A porin is an awkward thing to grip. Its strands offer a broad surface of greasy side chains, broken by the occasional polar group, and a binder has to suit both kinds of chemistry. Here the target is a porin from Shewanella, and the binder is a 73-residue helical miniprotein.

Target sequence: MKKSSLIAIGLSIGLFNVSAQAGEVDLGLSEHMFSVNLSNNLSKHANVDLGYAYNEEKGHVIAFAAHMTHQNGPHQFAVGPKFIRLWGDESPNGSVVAVGGEYSLYVNNNLSVHASSYYAPSVLTFAKMDGYFEYEAKAQYNLNSNMGLYAGYRHQEFRFESASKLNFADGFYIGGTLKF

Starting binder: SELEKRIDIKIRLIGFKKVILQFLAAMIQNLREDPGEGSDEIIEGFKAFYEKNLEEAKQLIKELKEDLEEAAQ

Computed backbone of the complex, before any changes:
């Protein structure tokens, strides 16, 4: 965790310092998991996200995503690659490059719903990985212009060449967001 | 060793509690500076969750001290 955590923190700081756009920090919690995400708009049509998740039974995940974004009225679409690295406590370690996207519907000034999915076939996996799939759905309520709370469901699974599948996340979670 | 693993896990968990407490404090401050309808009740909820996590952090620190004393034997 030491060198990899420092690299992730350093990359977040670097990406954040390069962008003059508003950023957002997200903290997610569930019974066995903790996650932090840093998101920054590089431009009107490009976004990056850097995430860290800890599962007390399964290990650590770092993820970096870059998206092309498009907004049409209350609808926002984001598509792009996502690099994910797993350090498993009871599973092999490995990395994948997944592709997928996010959809957001801004129902009104306070309420939005979001869904995402990313997939990596075996050819886009490294080390002992053989596949990756995630999906997420959440509903967010903004308490003011800078802050929101959400509840959602996330599923995140790693497949390995010679070990049992790992469900890193599979369940309900809550969290909060702050813009800066 | 098993003792070393317990110590490492507790240090890690205490660090995560610090991040949770900092995030909650930032949320409370933001809401106080930009209040709306019902914000007093929401702030009280955040405070209660903050206190719960603070007590959990104190317990982890107590347990870590006990583990470190055991390791010094």
């Amino acid at each position: 965790m030491k060198k990899s955590s420092l690299i992730a923190i350093g990359l977040s700081i670097g990406l954040f310092n390069v962008s003059a756009q508003a950023g957002e920090v997200d903290l997610g919690l569930s019974e066995h998991m903790f996650s932090v995400n840093l998101s920054n708009n590089l431009s009107k049509h490009a976004n990056v996200d850097l995430g860290y998740a800890y599962n007390e039974e399964k290990g650590h995940v770092i993820a970096f995503a870059a998206h092309m974004t498009h907004q049409n009225g209350p609808h926002q679409f984001a598509v792009g690659p996502k690099f994910i690295r797993l350090w498993g406590d009871e599973s092999p370690n490995g990395s994948v490059v997944a592709v997928g996207g996010e959809y957001s519907l801004y129902v009104n000034n306070n309420l939005s719903v979001h869904a995402s999915s990313y997939y990596a076939p075996s050819v886009l996996t490294f080390a002992k990985m053989d596949g990756y799939f995630e999906y997420e759905a959440k509903a967010q309520y903004n308490l003011n212009s800078n802050m929101g709370l959400y509840a959602g469901y996330r599923h995140q699974e790693f497949r390995f060449e010679s070990a049992s599948k790992l469900n890193f996340a599979d369940g309900f979670y809550i969290g909060g967001t702050l813009k800066f | 060793s098993e003792l070393e693993k317990r110590i490492d896990i507790k240090i890690r968990l205490i660090g995560f509690k610090k991040v949770i407490l900092q995030f909650l404090a930032a949320m409370i401050q933001n809401l106080r500076e930009d209040p709306g309808e019902g914000s007093d009740e929401i702030i009280e909820g955040f405070k209660a969750f903050y206190e719960k996590n603070l007590e959990e952090a104190k317990q982890l620190i107590k347990e870590l001290k006990e583990d470190l004393e055991e390791a010094a034997q």

Every structure and outcome here is computed, with nothing measured at the bench. Each variant is made from, and compared with, the incumbent: the best binder so far.

## Variant 1: positions 13, 19 and 34

The mutations are Leu13 to Pro, Val19 to Ala and Asp34 to Pro. Leu13 grazes the target's Tyr54, Val19 rests on its Phe34, and Asp34 meets its Asn144. Predicted affinity falls sharply, and no reliable binding pose emerges. Proline may disrupt the first helix at position 13, but the three effects cannot be separated.

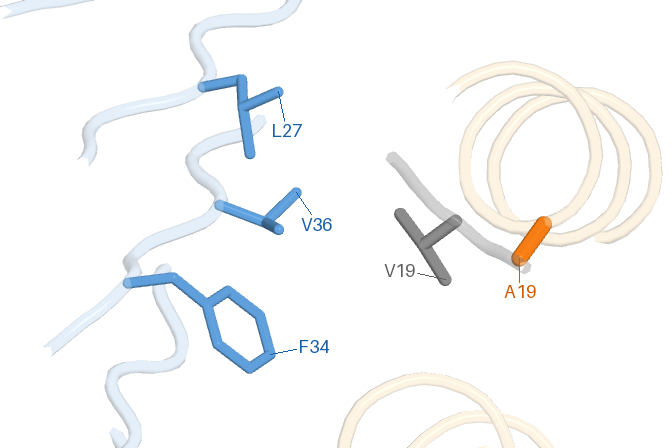
Val19 to Ala, with the old side chain in gray, the new one in orange, and target Leu27, Phe34 and Val36 in blue. Each close-up shows one of several predicted models, with close polar atoms joined by dashes; the text counts only contacts that most of the models share.

## Variant 2: positions 16, 20 and 23

This variant combines Phe16 to Trp, Ile20 to Pro and Phe23 to Gln. Together, the original residues cover target Leu27, Leu29, Phe34, Tyr52, Tyr54 and Gly176 through Leu178. It scores far below the incumbent and cannot be placed with confidence. A mid-helix proline and lost hydrophobic packing are both plausible causes.

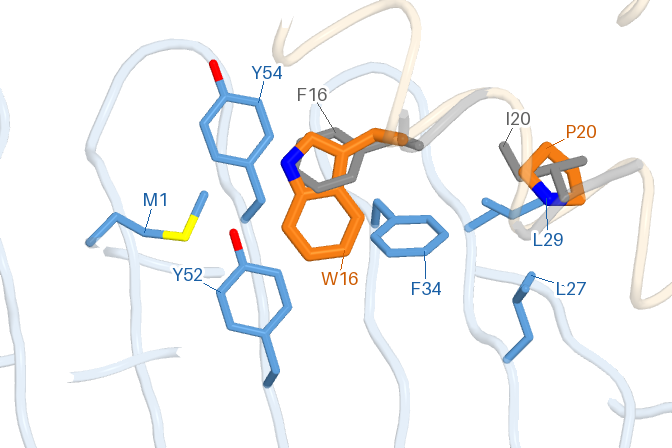
Phe16 to Trp and Ile20 to Pro, overlaid on the earlier pose near target Leu29, Phe34, Tyr52 and Tyr54.

## Variant 3: Asp34 to Asn

Asp34 sits in the binder's loop, against target Asn144. Replacing its acid with an amide leaves predicted affinity about level. Asn34 keeps the contact, suggesting that the charge matters little. The incumbent stays.

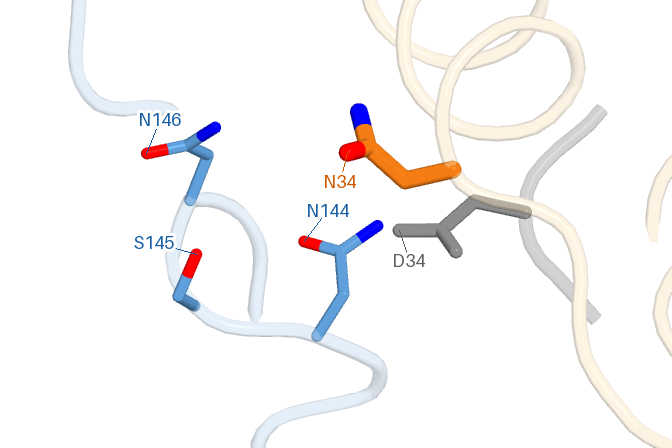
Asp34 to Asn beside target Asn144, Ser145 and Asn146.

## Variant 4: Asn30 to Met

Asn30 hydrogen-bonds to target Asn144 and lies against Met147 and Leu178. Methionine here is predicted to weaken binding greatly, leaving the pose uncertain. Despite the greasy neighbors, this spot probably needs the amide's hydrogen bond, its shorter reach, or both.

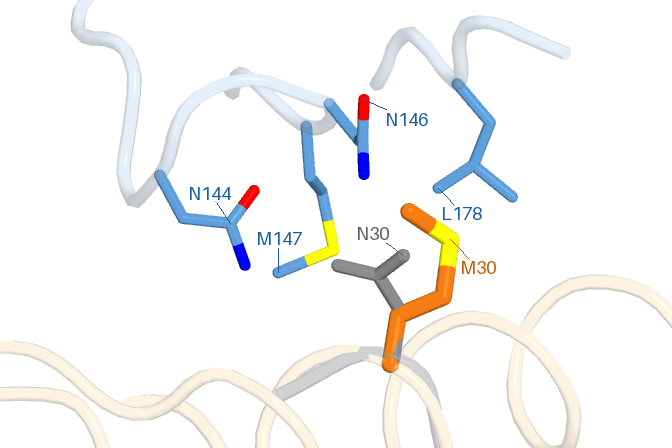
Asn30 to Met, overlaid on the earlier pose near target Asn144, Met147 and Leu178.

## Variant 5: Phe46 to Met

From the second helix, Phe46 reaches target Met147 and Leu149. The methionine variant scores about the same and is not kept. Met46 holds only Leu149, while binder Leu31 picks up target Leu143, which may compensate.

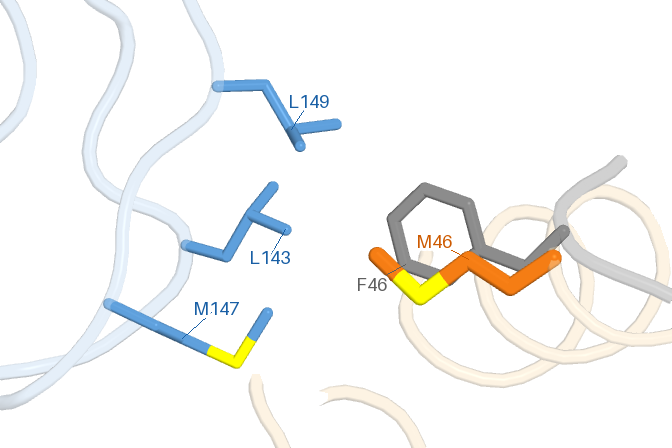
Phe46 to Met beside target Leu143, Met147 and Leu149.

## Variant 6: Phe16 to Leu

The binder's Phe16 sits among the target aromatics Phe34, Tyr52 and Tyr54. Leucine makes a poorer predicted binder, with no dependable pose. Staying hydrophobic is apparently not enough here, though the contacts do not show why.

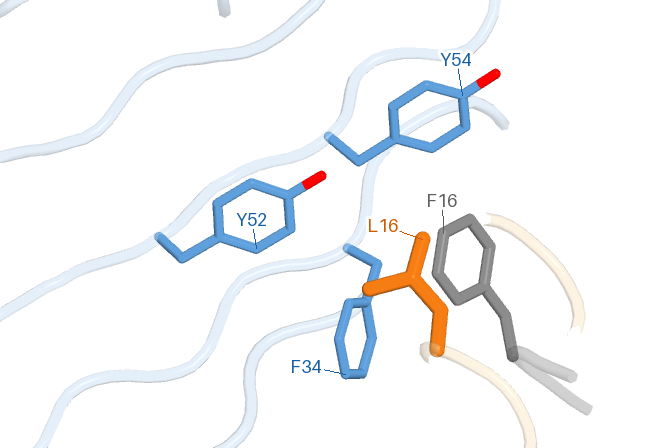
Binder Phe16 to Leu among target Phe34, Tyr52 and Tyr54.

## Variant 7: Phe23 to Gln

Phe23 lies across target Leu27, Gly176, Thr177 and Leu178. Glutamine alone brings a large predicted loss, and the binder's placement becomes unclear. Glycine has no side chain, so Gly176 probably leaves a hollow that a flat ring fills better than a flexible amide.

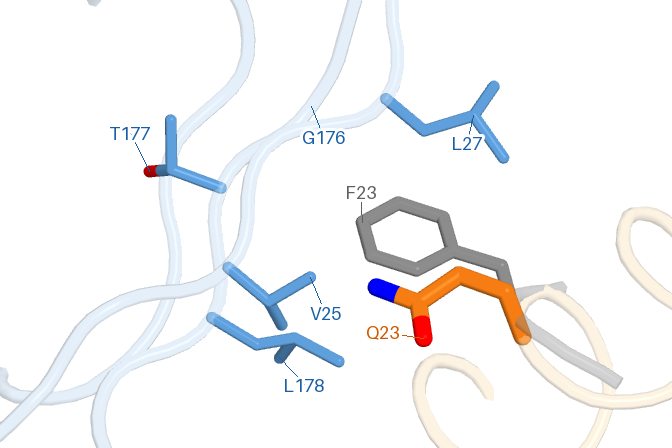
Phe23 to Gln, overlaid on the earlier pose near target Leu27, Gly176, Thr177 and Leu178.

## Variant 8: Phe16 to Asn

A small polar side chain replaces the binder ring that touches target Phe34, Tyr52 and Tyr54. Predicted affinity rises, and this variant becomes the incumbent. Asn16 touches only Phe34, but binder Arg12 gains a salt bridge to target Asp89. Asparagine may let the helix settle differently. Size alone is an unlikely explanation, since the similarly sized leucine scores worse.

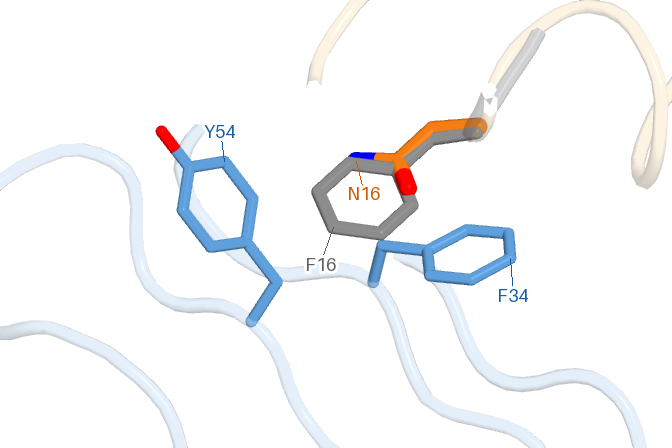
Binder Phe16 to Asn near target Phe34 and Tyr54, with the old binder overlaid on the new pose.

## Variant 9: positions 9, 13 and 27

The binder takes Ile9 to Leu, Leu13 to Phe and Met27 to Gln. Ile9 brushes target Tyr54, Leu13 now meets Glu56, and Met27 nestles among Met147, Leu149 and Leu178. The result scores far below the incumbent, without a trustworthy pose. Putting an amide into that greasy cluster could be costly, although the other mutations may share the blame.

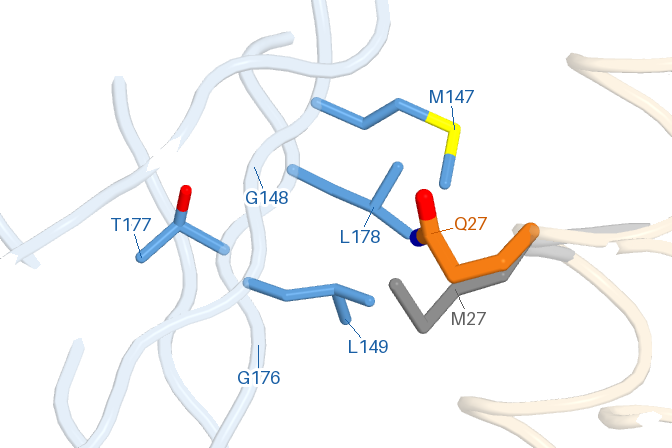
Met27 to Gln, overlaid on the earlier pose near target Met147, Leu149 and Leu178.

## Variant 10: Arg12 to Thr

Arg12 leans on target Tyr54 and His60, hydrogen-bonds to that histidine, and pairs with Asp89. Threonine is predicted to strengthen binding greatly, and it joins Asn16 in the new incumbent.

Thr12 keeps only the Tyr54 contact, and binder Met27 loses target Leu178. However, the binder's Ile11, Val19 and Gln22 now reach the target's Ile9, Ser12 and Phe16, respectively, all in a helical stretch. Removing the long arginine may make room for that helix to lie alongside, a fit seemingly worth more than the lost polar bonds.

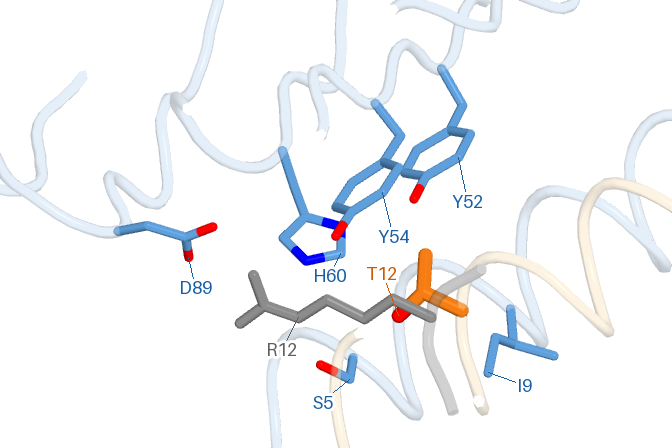
Arg12 to Thr with target Ser5, Ile9, Tyr54, His60 and Asp89.

## Variant 11: Leu13 to Lys

Leu13 contacts target Tyr54 and Glu56. With lysine, predicted affinity is essentially unchanged, so leucine stays. Lys13 forms a salt bridge with Glu56 but leaves Tyr54, and binder Val19 loses target Ser12. The new charge pair may simply offset the lost packing.

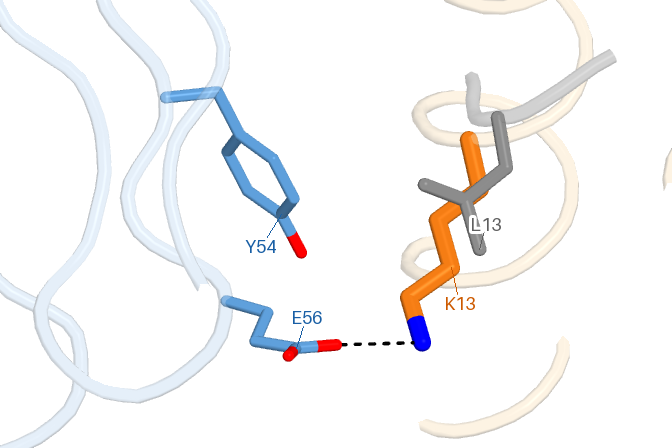
Leu13 to Lys beside target Tyr54 and Glu56.

## Variant 12: positions 20, 23 and 46

Here Ile20 to Phe accompanies Phe23 to Leu and Phe46 to Asn. Ile20 covers target Leu27, Leu29 and Phe34; Phe23 spans target Phe16, Val25, Leu27 and Gly176 through Leu178; Phe46 meets target Leu143, Met147 and Leu149. Predicted affinity drops steeply, and no convincing pose remains. Crowding at 20, a gap at 23 or buried polarity at 46 could each contribute.

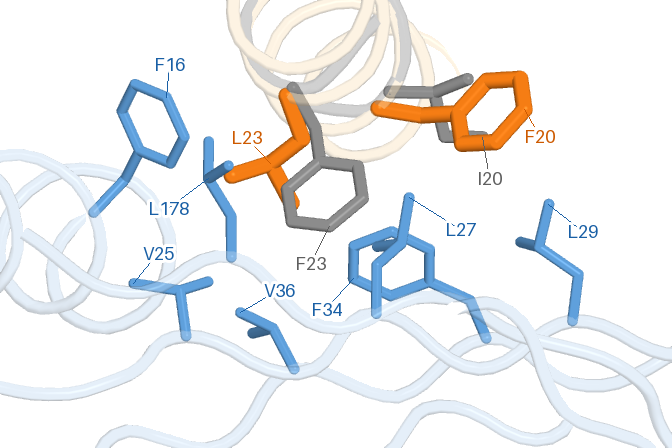
Phe23 to Leu and Ile20 to Phe, overlaid on the earlier pose near target Phe16, Leu27, Phe34 and Leu178.

## Variant 13: positions 9, 34 and 42

The binder mutations are Ile9 to Lys, Asp34 to Asn and Ile42 to Val. Ile9 skims target Tyr54, Asp34 touches target Asn144 and makes a backbone hydrogen bond to it, and Ile42 rests on target Leu143. The variant scores above the incumbent, and all three mutations carry forward.

Lys9 now lies against target Glu56, while Asn34 and Val42 only graze their partners. Lysine near an acid is a plausible benefit, especially as Asn34 was neutral earlier, but no variant isolates it.

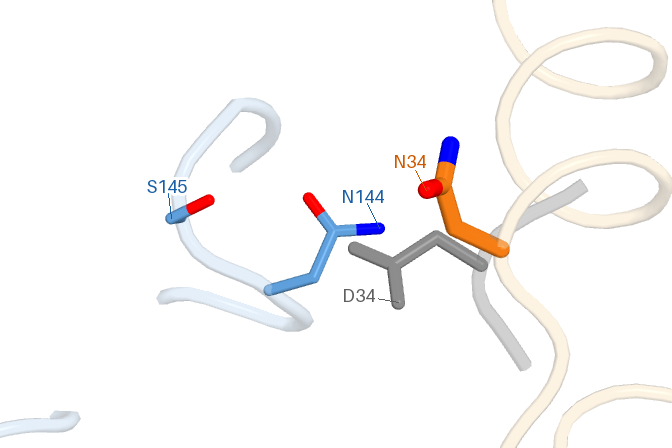
Asp34 to Asn beside target Asn144 and Ser145.

## Variant 14: Leu13 to Lys, alongside Lys9

Leu13 still touches target Tyr54 and Glu56, now with Lys9 one helical turn away. Lysine again scores about level and is not kept. Lys13 makes its salt bridge to Glu56 as Lys9 loses contact, suggesting that the two compete for one partner.

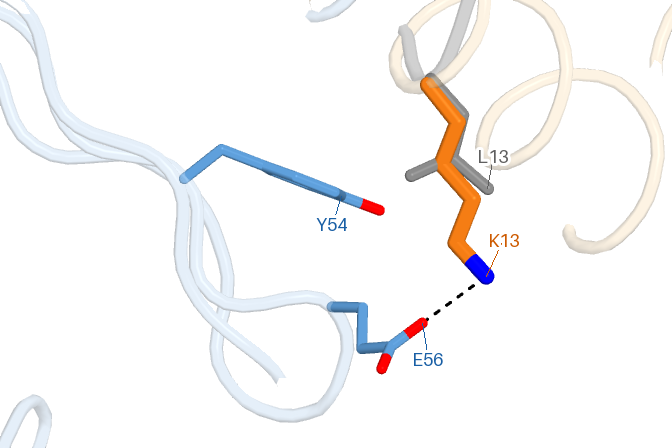
Leu13 to Lys near target Tyr54 and Glu56.

## Variant 15: Asp8 to Gln

Asp8 sits against target Lys2. Glutamine brings no clear predicted gain or loss, and the incumbent stands. Gln8 finds no lasting partner, binder Ile11 loses target Ile9, and Gln22 and Phe23 both lose target Phe16. These contacts with the target's helix may therefore count for little, which leaves the gain from Thr12 only partly explained.

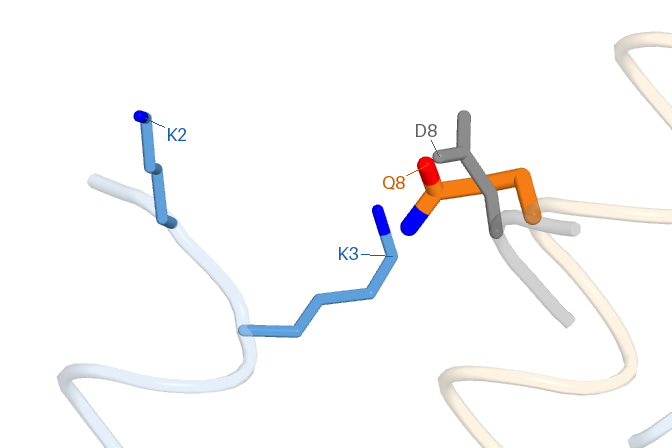
Asp8 to Gln beside target Lys2 and Lys3.

## What this target wants

The best design is variant 13, a far better predicted binder than the start, with a confidently modelled interface. It carries Ile9 to Lys, Arg12 to Thr, Phe16 to Asn, Asp34 to Asn and Ile42 to Val.

Final binder: SELEKRIDKKITLIGNKKVILQFLAAMIQNLRENPGEGSDEVIEGFKAFYEKNLEEAKQLIKELKEDLEEAAQ

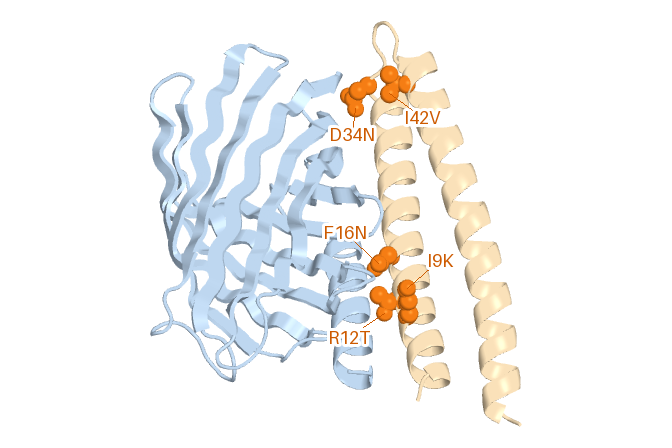
The final complex, with the target in pale blue, the binder in pale orange, and side chains that differ from the start as orange spheres.

The predictions favor a hydrophobic binder face laid across the porin's strands. Phe23 belongs over target Gly176 and its neighbors, supported by Val19, Ile20 and Phe49 around target Leu29 and Phe34, and by Met27, Leu31 and Phe46 around target Met147. Position 46 also accepts methionine.

They favor compact polar residues at three binder positions: Asn30, which hydrogen-bonds to target Asn144, and Thr12 and Asn16 beside the target's aromatics. Lys9 near target Glu56 may help, while the charge changes tried alone at 8, 13 and 34 make little difference.

For predicted affinity, avoid glutamine at 23, methionine at 30, leucine at 16 and arginine at 12. Prolines in the first helix and polar residues at 27 or 46 also look risky, though they appear only in combinations. On this surface, overall fit seems to matter more than an extra salt bridge.